# Reshaping a nanobody against a Rieske domain

The starting design is a 113-residue nanobody (VHH), modelled against the loops and strands of a Rieske domain-containing protein from Chloroflexota.

Target sequence: MVDSPKSSSSNYKEVKLGSTNIFTSLPCLISIDQENYFLVQNQSGRYSLLSDVCPHMWGTIIIRDDCFLCPDHGWRFDLSKGICINGPRSQMYNIDVINRNGILFAQFQYQ

Starting nanobody: QVQLQESGGGLVQPGGSLRLSCAASGTISNDLVMGWYRQAPGKERELVASIFINGQAFYAESVEGRFTISRDNVKNTLYLQMNSLKPEDTAMYYCRDYKSTSWGQGTQVTVSS

The predicted pose of the binder on its target:
């Protein structure tokens, strides 16, 4: 297990998500502390959580077609990293997920 | 529910600076996202800047490079540093957290020569 490269002044809250064996259909919606996140996995197998709160005006992001969509203003984000694909430079709020021997843990950073 | 109170507005000439403050009655370190909105007369309220709990910020295009949002969890305060102010920045400014259901009184910013 490798420590995060961003180590200065950050505080972390770690949340156990569960075994990789239970996350068989991705993206999947997970609720943590009454907030919703999409668990996603890229082609290299790396996991992350993407908040369903749109960075533009805090609308609720949903899955539509092959992307994430905020219906408020039609911004779309890619399913792997939440990078905006049809609007200004932006990214869905994202949380690192680490895999420890098949168990996923979300790494919430605080300022 | 966190109660939020805006302050720091005023009259300033173009090119000037102001720092807005948003004092919270509770801890703001647990709010997923907080931000500043503004409303000029005859216009709709618009988001000026957002900051997520990890410090990730988003800015409206009209203020990017001139305004900086920050949060101070020790003082329970959200800030908006406004530099290079323009007459178009004249508006009532409001702070909010993601879960707020009502608006505060706001703080007036007026940029005029």
């Amino acid at each position: 297990m490798v420590d995060s490269p961003k180590s200065s002044s950050s505080n972390y809250k770690e949340v156990k998500l569960g075994s990789t064996n239970i996350f068989t259909s991705l993206p999947c919606l997970i609720s943590i502390d009454q907030e919703n996140y999409f668990l996603v996995q890229n082609q290299s197998g790396r996991y992350s959580l993407l908040s369903d709160v749109c960075p533009h005006m805090w609308g609720t992001i949903i899955i539509r077609d092959d992307c994430f969509l905020c219906p408020d203003h039609g911004w779309r984000f890619d399913l792997s990293k939440g990078i905006c694909i049809n609007g200004p430079r932006s990214q869905m709020y994202n949380i690192d997920v680490i895999n420890r021997n098949g168990i996923l843990f979300a790494q919430f950073q605080y300022q | 529910q966190v109660q939020l109170q805006e302050s720091g507005g005023g009259l300033v000439q173009p090119g000037g600076s102001l720092r807005l403050s948003c004092a919270a009655s509770g801890t703001i370190s647990n709010d997923l996202v907080m931000g500043w909105y503004r409303q000029a007369p005859g216009k709709e309220r618009e988001l000026v800047a957002s900051i997520f709990i990890n410090g990730q910020a988003f800015y409206a295009e009209s203020v990017e490079g001139r305004f900086t949002i920050s949060r101070d969890n020790v003082k329970n305060t959200l800030y908006l540093q406004m530099n290079s102010l323009k007459p178009e920045d004249t508006a009532m400014y409001y702070c909010r957290d993601y879960k707020s259901t009502s608006w505060g009184q706001g703080t007036q910013v007026t940029v005029s020569s």

Every structure and change in binding here comes from computation, with nothing measured experimentally. Residues are numbered sequentially along each chain, without an antibody numbering scheme.

The nanobody surrounds the target's loop residue W58 with V33, Y37, L47, S50 and Y98. Its second binding loop, CDR2, lays F52, I53 and N54 against target Y93. Salt bridges join binder E64 to target R89 and binder K99 to target E35. Each round makes substitutions in the best design so far, called the reference.

## Round 1: G35->F/R96->I

The pair G35->F/R96->I is predicted to weaken binding sharply. Binder G35 in CDR1 and R96 in CDR3 both graze target W58 in the reference, but the variant cannot be placed reliably. A phenyl ring may not fit where glycine sat, though the loss of arginine could also matter.

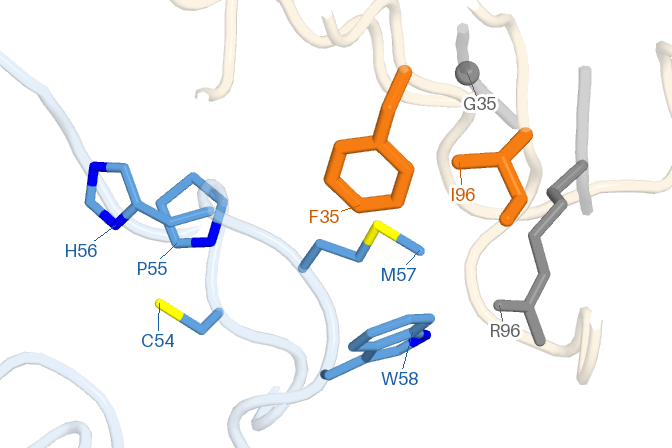
G35->F/R96->I beside target H56, M57 and W58, with old side chains gray, new ones orange and target residues blue. In every panel, a dashed line is a polar contact in that particular model; the text counts only contacts that most of the models share.

## Round 2: G55->D/R96->Y

Combining G55->D/R96->Y is predicted to be very harmful. Binder G55, in CDR2, originally brushes target Q111, while R96 lies at the edge of target W58. No dependable arrangement emerges for the variant. Both substitutions make the binder more negative, and one restricts a flexible backbone, but their effects cannot be separated.

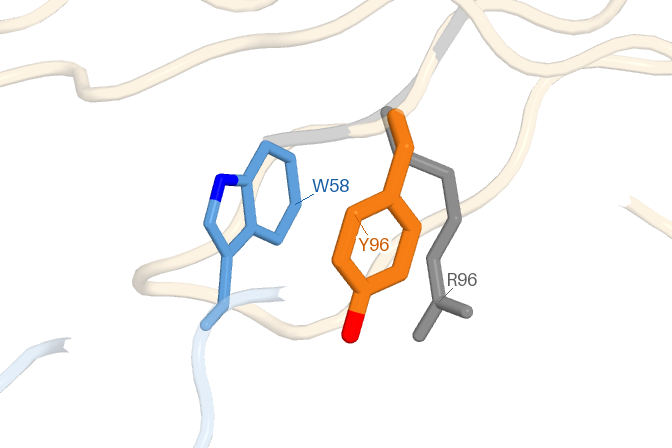
R96->Y near target W58, with the variant overlaid on the earlier design's pose.

## Round 3: M34->I/S50->M/Y98->I

With M34->I/S50->M/Y98->I, the complex is predicted to be greatly destabilized. In the reference, binder M34 hardly meets target W58, S50 hydrogen-bonds to it, and Y98 rests against target E35, V53 and W58. The new contacts are uncertain, but trading serine's small hydroxyl side chain for a long methionine is one plausible cost.

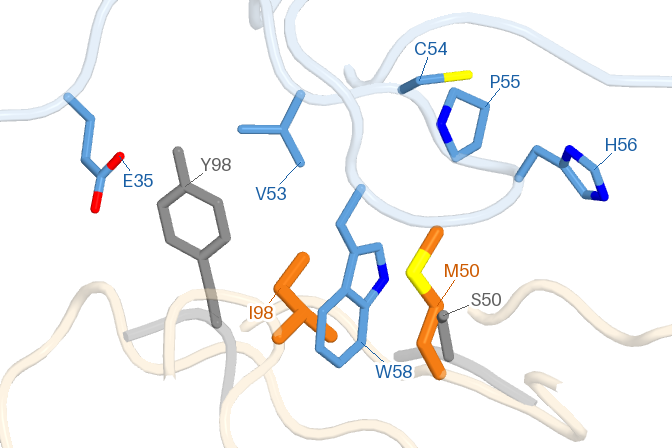
S50->M/Y98->I superimposed on the earlier pose, near target E35, V53 and W58.

## Round 4: S50->Y/F52->L/N54->H

Changing CDR2 through S50->Y/F52->L/N54->H is predicted to diminish binding severely. Beforehand, binder S50 meets target W58, F52 covers target V53, P55 and Y93, and N54 touches target Y93 and Q109. Crowding at position 50 or losing the ring at 52 could be responsible, although the variant's placement is too uncertain to tell.

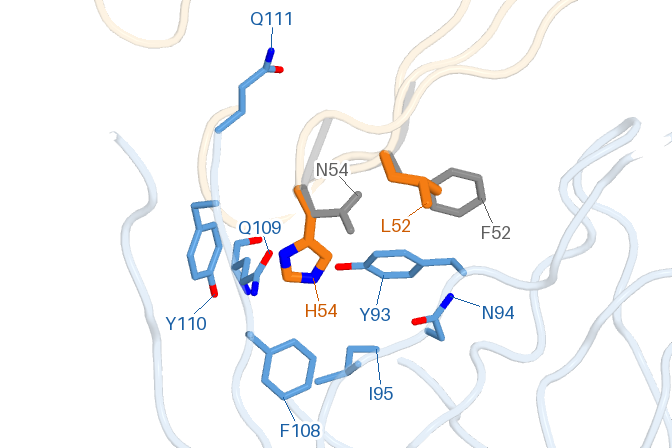
F52->L/N54->H laid over the earlier pose, with target Y93, I95 and Q109.

## Round 5: Y98->R

On its own, Y98->R is predicted to be harmless, with no clear gain, so the reference stays. The arginine keeps tyrosine's contacts with target V53 and W58 and forms a salt bridge to target E35. Losses elsewhere may offset that pairing: binder Q56 gives up its hydrogen bond to the target Q91 backbone, and binder F58 leaves target H56 and W75.

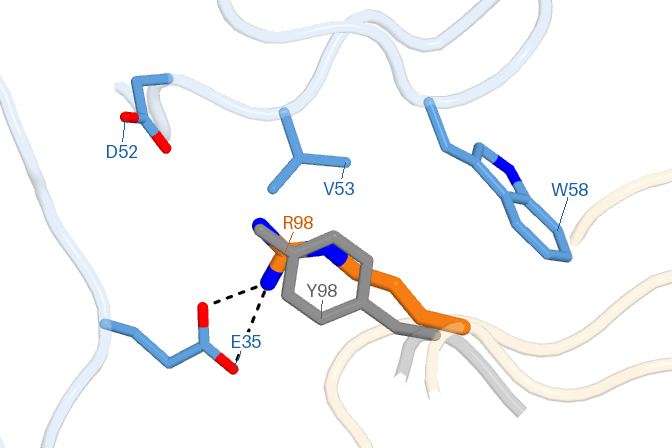
Y98->R among target E35, D52, V53 and W58.

## Round 6: V33->A

The substitution V33->A is predicted to leave binding about the same and is not kept. Alanine still reaches target W58 from CDR1, and binder S50 gains a hydrogen bond to the backbone of target P55. Valine's extra methyl groups seem dispensable in this arrangement.

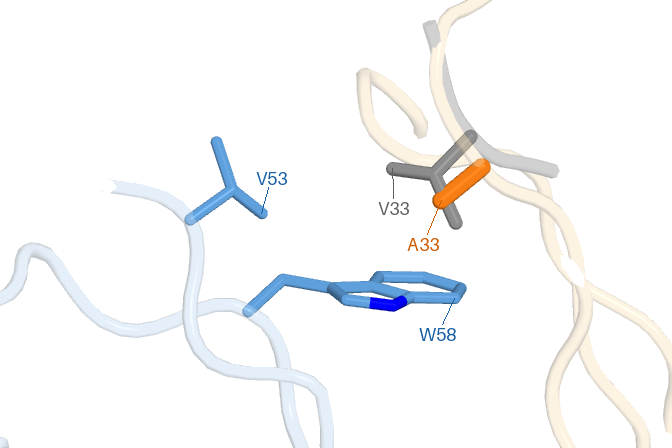
V33->A next to target V53 and W58.

## Round 7: L32->G/G35->P

Together, L32->G/G35->P are predicted to destabilize the complex substantially. Binder L32 normally lies against target E35, V53 and Y93, with G35 just within reach of target W58. The variant has no trustworthy placement. Glycine removes leucine's hydrophobic surface and proline may distort the backbone, so either could contribute.

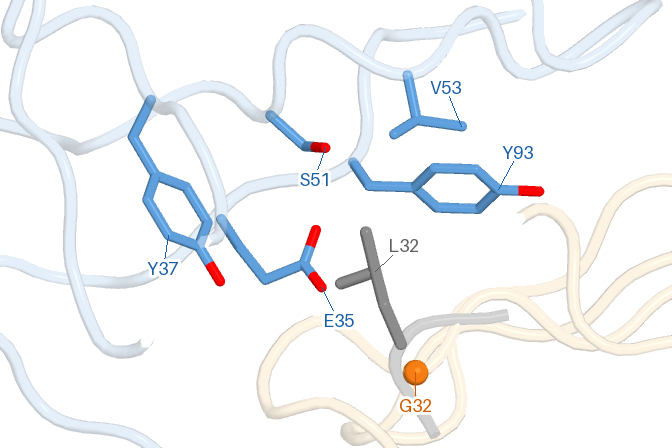
L32->G with target E35, V53 and Y93.

## Round 8: G35->L

Alone, G35->L is predicted to weaken binding. The binder's glycine only skims target W58, yet with leucine there the complex no longer settles into a credible arrangement. The position may need to stay small, which would also fit the earlier phenylalanine and proline variants.

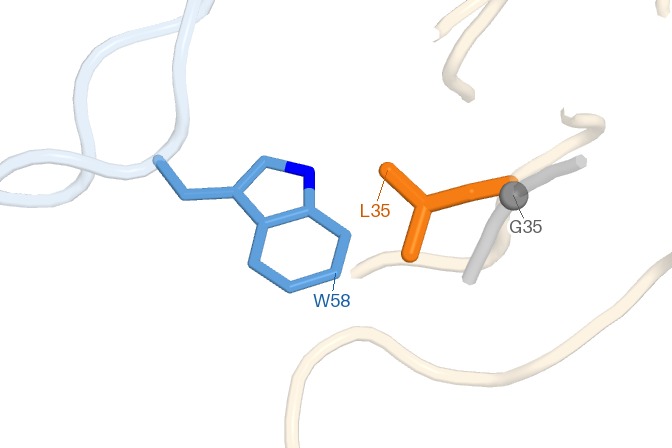
G35->L beside target W58.

## Round 9: N54->L/R96->Y

The prediction for N54->L/R96->Y is a steep loss of binding. Binder N54 had offered a polar amide to target Y93 and Q109, and R96 had marginal contact with target W58. Where their replacements sit is unresolved. R96->Y also appeared in round 2, which casts suspicion on it without isolating it.

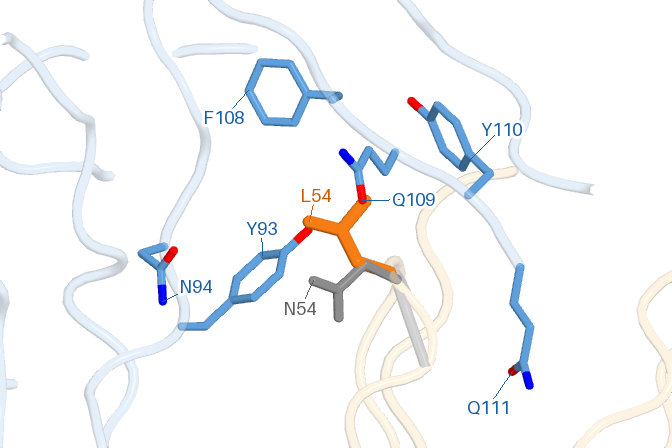
N54->L mapped onto the earlier pose, near target Y93, Q109 and Y110.

## Round 10: G35->A/F52->W/R96->F

Introducing G35->A/F52->W/R96->F is predicted to be highly harmful, leaving the starting design as the reference. The substitutions enlarge the binder ring that meets target V53, P55 and Y93, and alter positions bordering target W58. Crowding is conceivable, but without a reliable model of the new interface, no single change can be blamed.

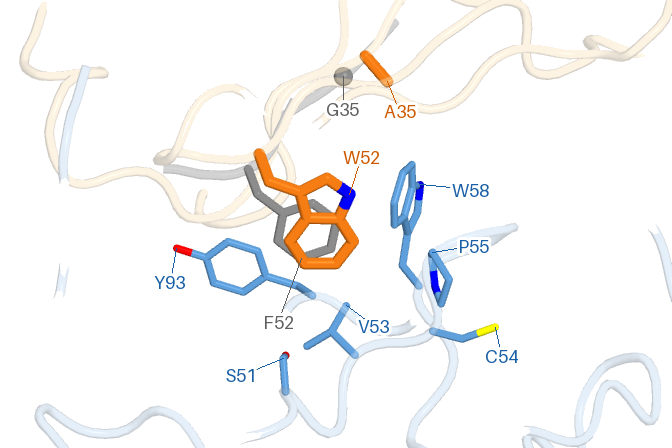
G35->A/F52->W amid target V53, P55, W58 and Y93.

## Round 11: D97->T

The CDR3 substitution D97->T is predicted to strengthen binding, and this design becomes the reference. Both side chains make only glancing contact with target W58, so local contacts do not explain the gain.

The differences lie elsewhere. Target Y93 picks up contact with binder V33 and a hydrogen bond from S50, while parting from binder L32 and N54. Binder F52 trades target P55 for S51. Replacing the charged aspartate may act indirectly, letting the nanobody seat itself differently.

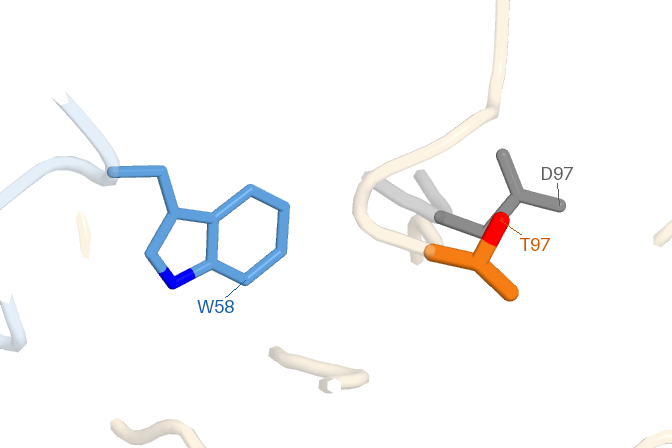
D97->T alongside target W58.

## Round 12: S50->T/F52->Y/Y98->L

Applying S50->T/F52->Y/Y98->L is predicted to diminish binding. Binder S50 had touched target W58 and hydrogen-bonded to target Y93, whereas threonine merely brushes target P55. The ring at binder position 52 leaves target S51 and I95, and now hydrogen-bonds to the backbone of target Q91 and Y93. Binder L98 keeps target W58 but loses V53.

The whole nanobody shifts, and its Y37 also comes away from target W58. The new hydrogen bonds apparently fail to repay what is lost.

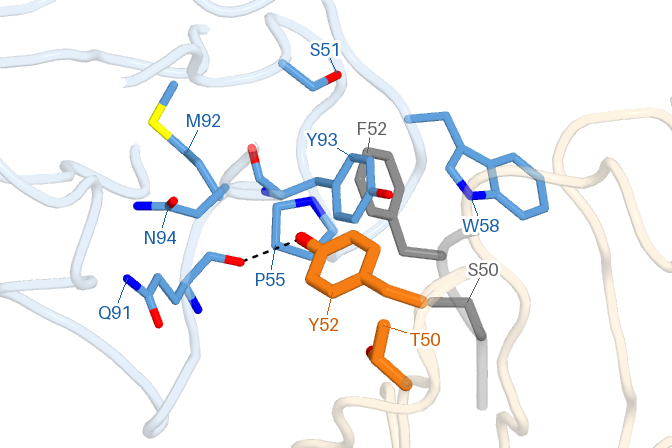
S50->T/F52->Y with target P55, W58, Q91 and Y93.

## Round 13: I53->L/G55->V/Y98->R

The combination I53->L/G55->V/Y98->R is predicted to stabilize the complex, and all three substitutions carry forward. Binder position 53 moves from target Y110 to the hydrophobic strand residues I95 and F108. Binder V55 rests on target Q109, where glycine had only grazed Q111. Binder R98 adds a salt bridge to target E35 while retaining target V53 and W58.

Elsewhere, binder N54 loses a hydrogen bond to the target N94 backbone, and binder F58 leaves target H56 and W75. Since Y98->R was neutral alone, the CDR2 changes may supply the gain, but that test used a different reference.

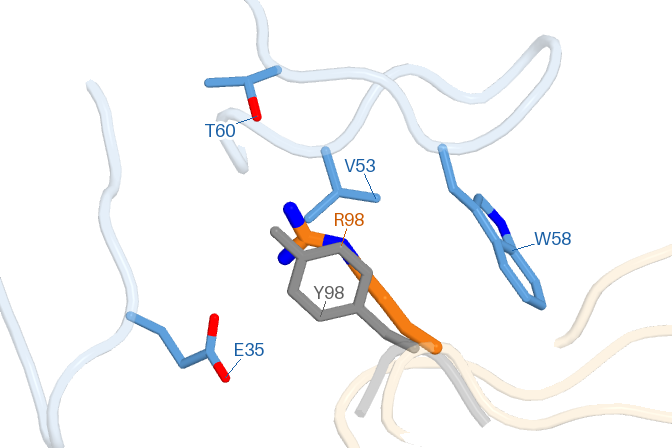
Y98->R near target E35, V53, W58 and T60.

## Round 14: L53->D/F58->M

Making L53->D/F58->M is predicted to boost binding, and the reference takes on both. Binder D53 preserves leucine's contacts with target I95 and F108 and adds hydrogen bonds to the backbone of target Q109 and Y110. Backbone NH groups are good partners for a carboxylate, which may explain how a charge fits beside a hydrophobic patch.

Binder M58 lies against target Q91 and Y93, whereas phenylalanine met target P55 and S90. Binder L32 also exchanges target E35 for F108. Either substitution, or both, could account for the improvement.

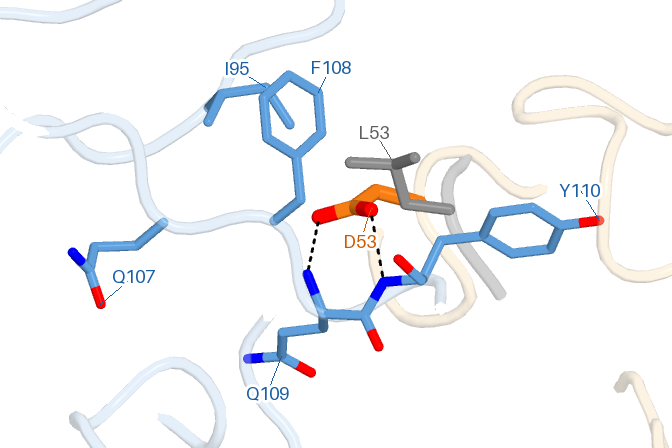
L53->D beside target I95, F108, Q109 and Y110.

## Round 15: G35->L/R98->F

Binding is predicted to weaken greatly with G35->L/R98->F. In the reference, binder R98 leans on target V53 and W58, and G35 sits at the fringe of target W58. The variant finds no convincing position. G35->L was already unfavorable alone, so this says little about phenylalanine at 98.

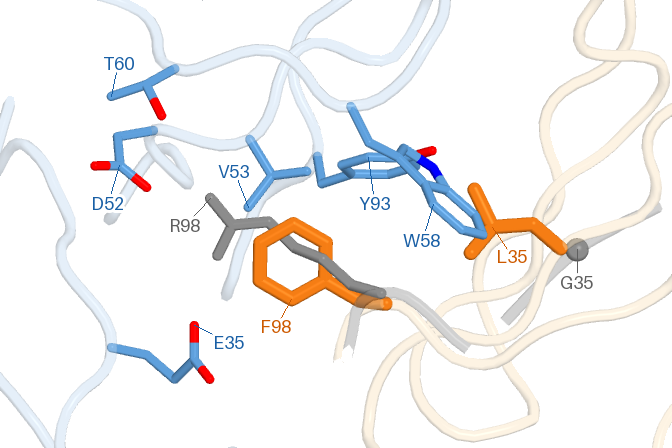
G35->L/R98->F overlaid on the earlier pose, with target E35, V53 and W58.

## Round 16: S29->I/V33->N/N54->Y

The set S29->I/V33->N/N54->Y is predicted to be very harmful. The backbone of binder S29 had hydrogen-bonded to target Y110, but isoleucine makes no lasting contact. Binder N33 keeps target W58 and loses Y93, while Y54 swaps a faint contact with target Y110 for a fuller one with Q109. Binder R96 also slips off target W58. A polar amide may be poorly suited to valine's place between aromatic rings, though it is not tested alone.

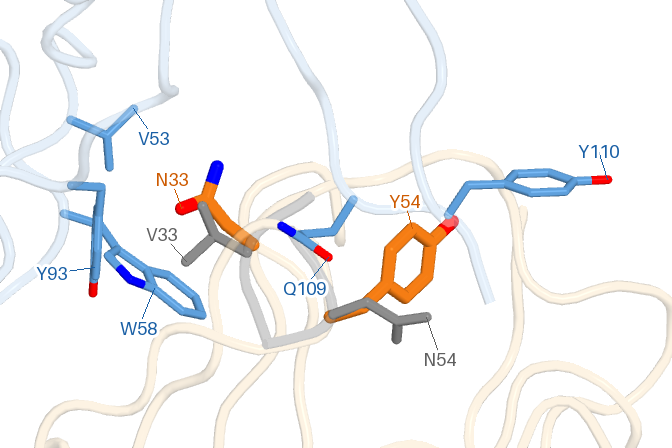
V33->N/N54->Y among target W58, Y93, Q109 and Y110.

## Round 17: V33->L

By itself, V33->L is predicted to be helpful and is kept. Leucine maintains valine's contacts with target W58 and Y93 and extends to target V53, although binder F52 loses target S51. The longer hydrophobic side chain probably fills this patch more completely. Alanine's neutrality in round 6 is compatible with that reading, since neither it nor valine reached target V53.

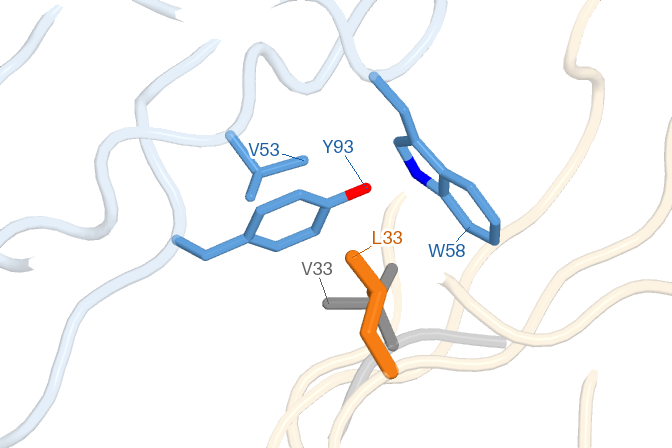
V33->L with target V53, W58 and Y93.

## What this target wants from a binder

The best design overall comes from round 17 and carries V33->L/I53->D/G55->V/F58->M/D97->T/Y98->R. It is predicted to bind far better than the starting nanobody, and its interface is modelled with confidence.

Final sequence: QVQLQESGGGLVQPGGSLRLSCAASGTISNDLLMGWYRQAPGKERELVASIFDNVQAMYAESVEGRFTISRDNVKNTLYLQMNSLKPEDTAMYYCRTRKSTSWGQGTQVTVSS

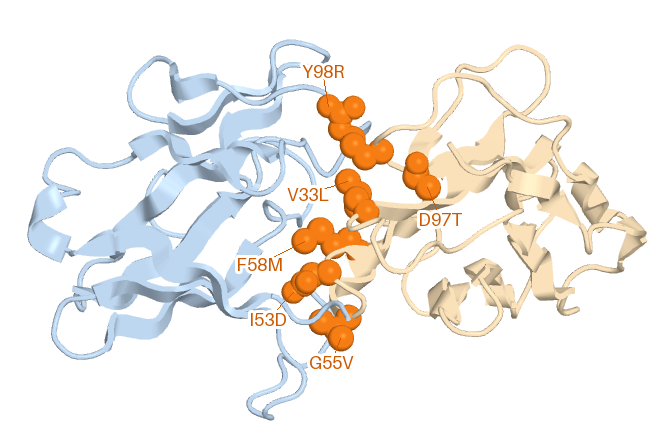
The whole final complex, with the target pale blue, the binder pale orange and side chains that differ from the start as orange spheres.

The predictions favor a close, largely hydrophobic fit around target V53, W58 and Y93. A leucine at binder position 33 spans that patch, supported by framework Y37 and L47 around target W58. Binder S50 offers a small hydroxyl side chain to target Y93, with the aromatic F52 alongside. At binder position 98, tyrosine and arginine both reach target V53 and W58. The arginine's salt bridge to target E35 does not persist in the final model, so reach may matter more than charge. Next door, at 97, threonine is preferred to aspartate.

Along target I95 and F108 to Y110, the models favor side-chain contact combined with backbone hydrogen bonds, supplied by binder D53 with hydrophobic L32 and V55 nearby. Binder M58 covers target Q91 and Y93, though D53, V55 and M58 all arrived with other substitutions. Polar links complete the interface, from binder Q56 to target N94 and from binder E64 to target R89.

The clearest thing to avoid, by these predictions, is bulk at binder G35. Evidence from combined substitutions also argues against replacing binder R96 with a hydrophobic or aromatic residue, enlarging S50, swapping F52, stripping L32 of its side chain or making position 33 polar.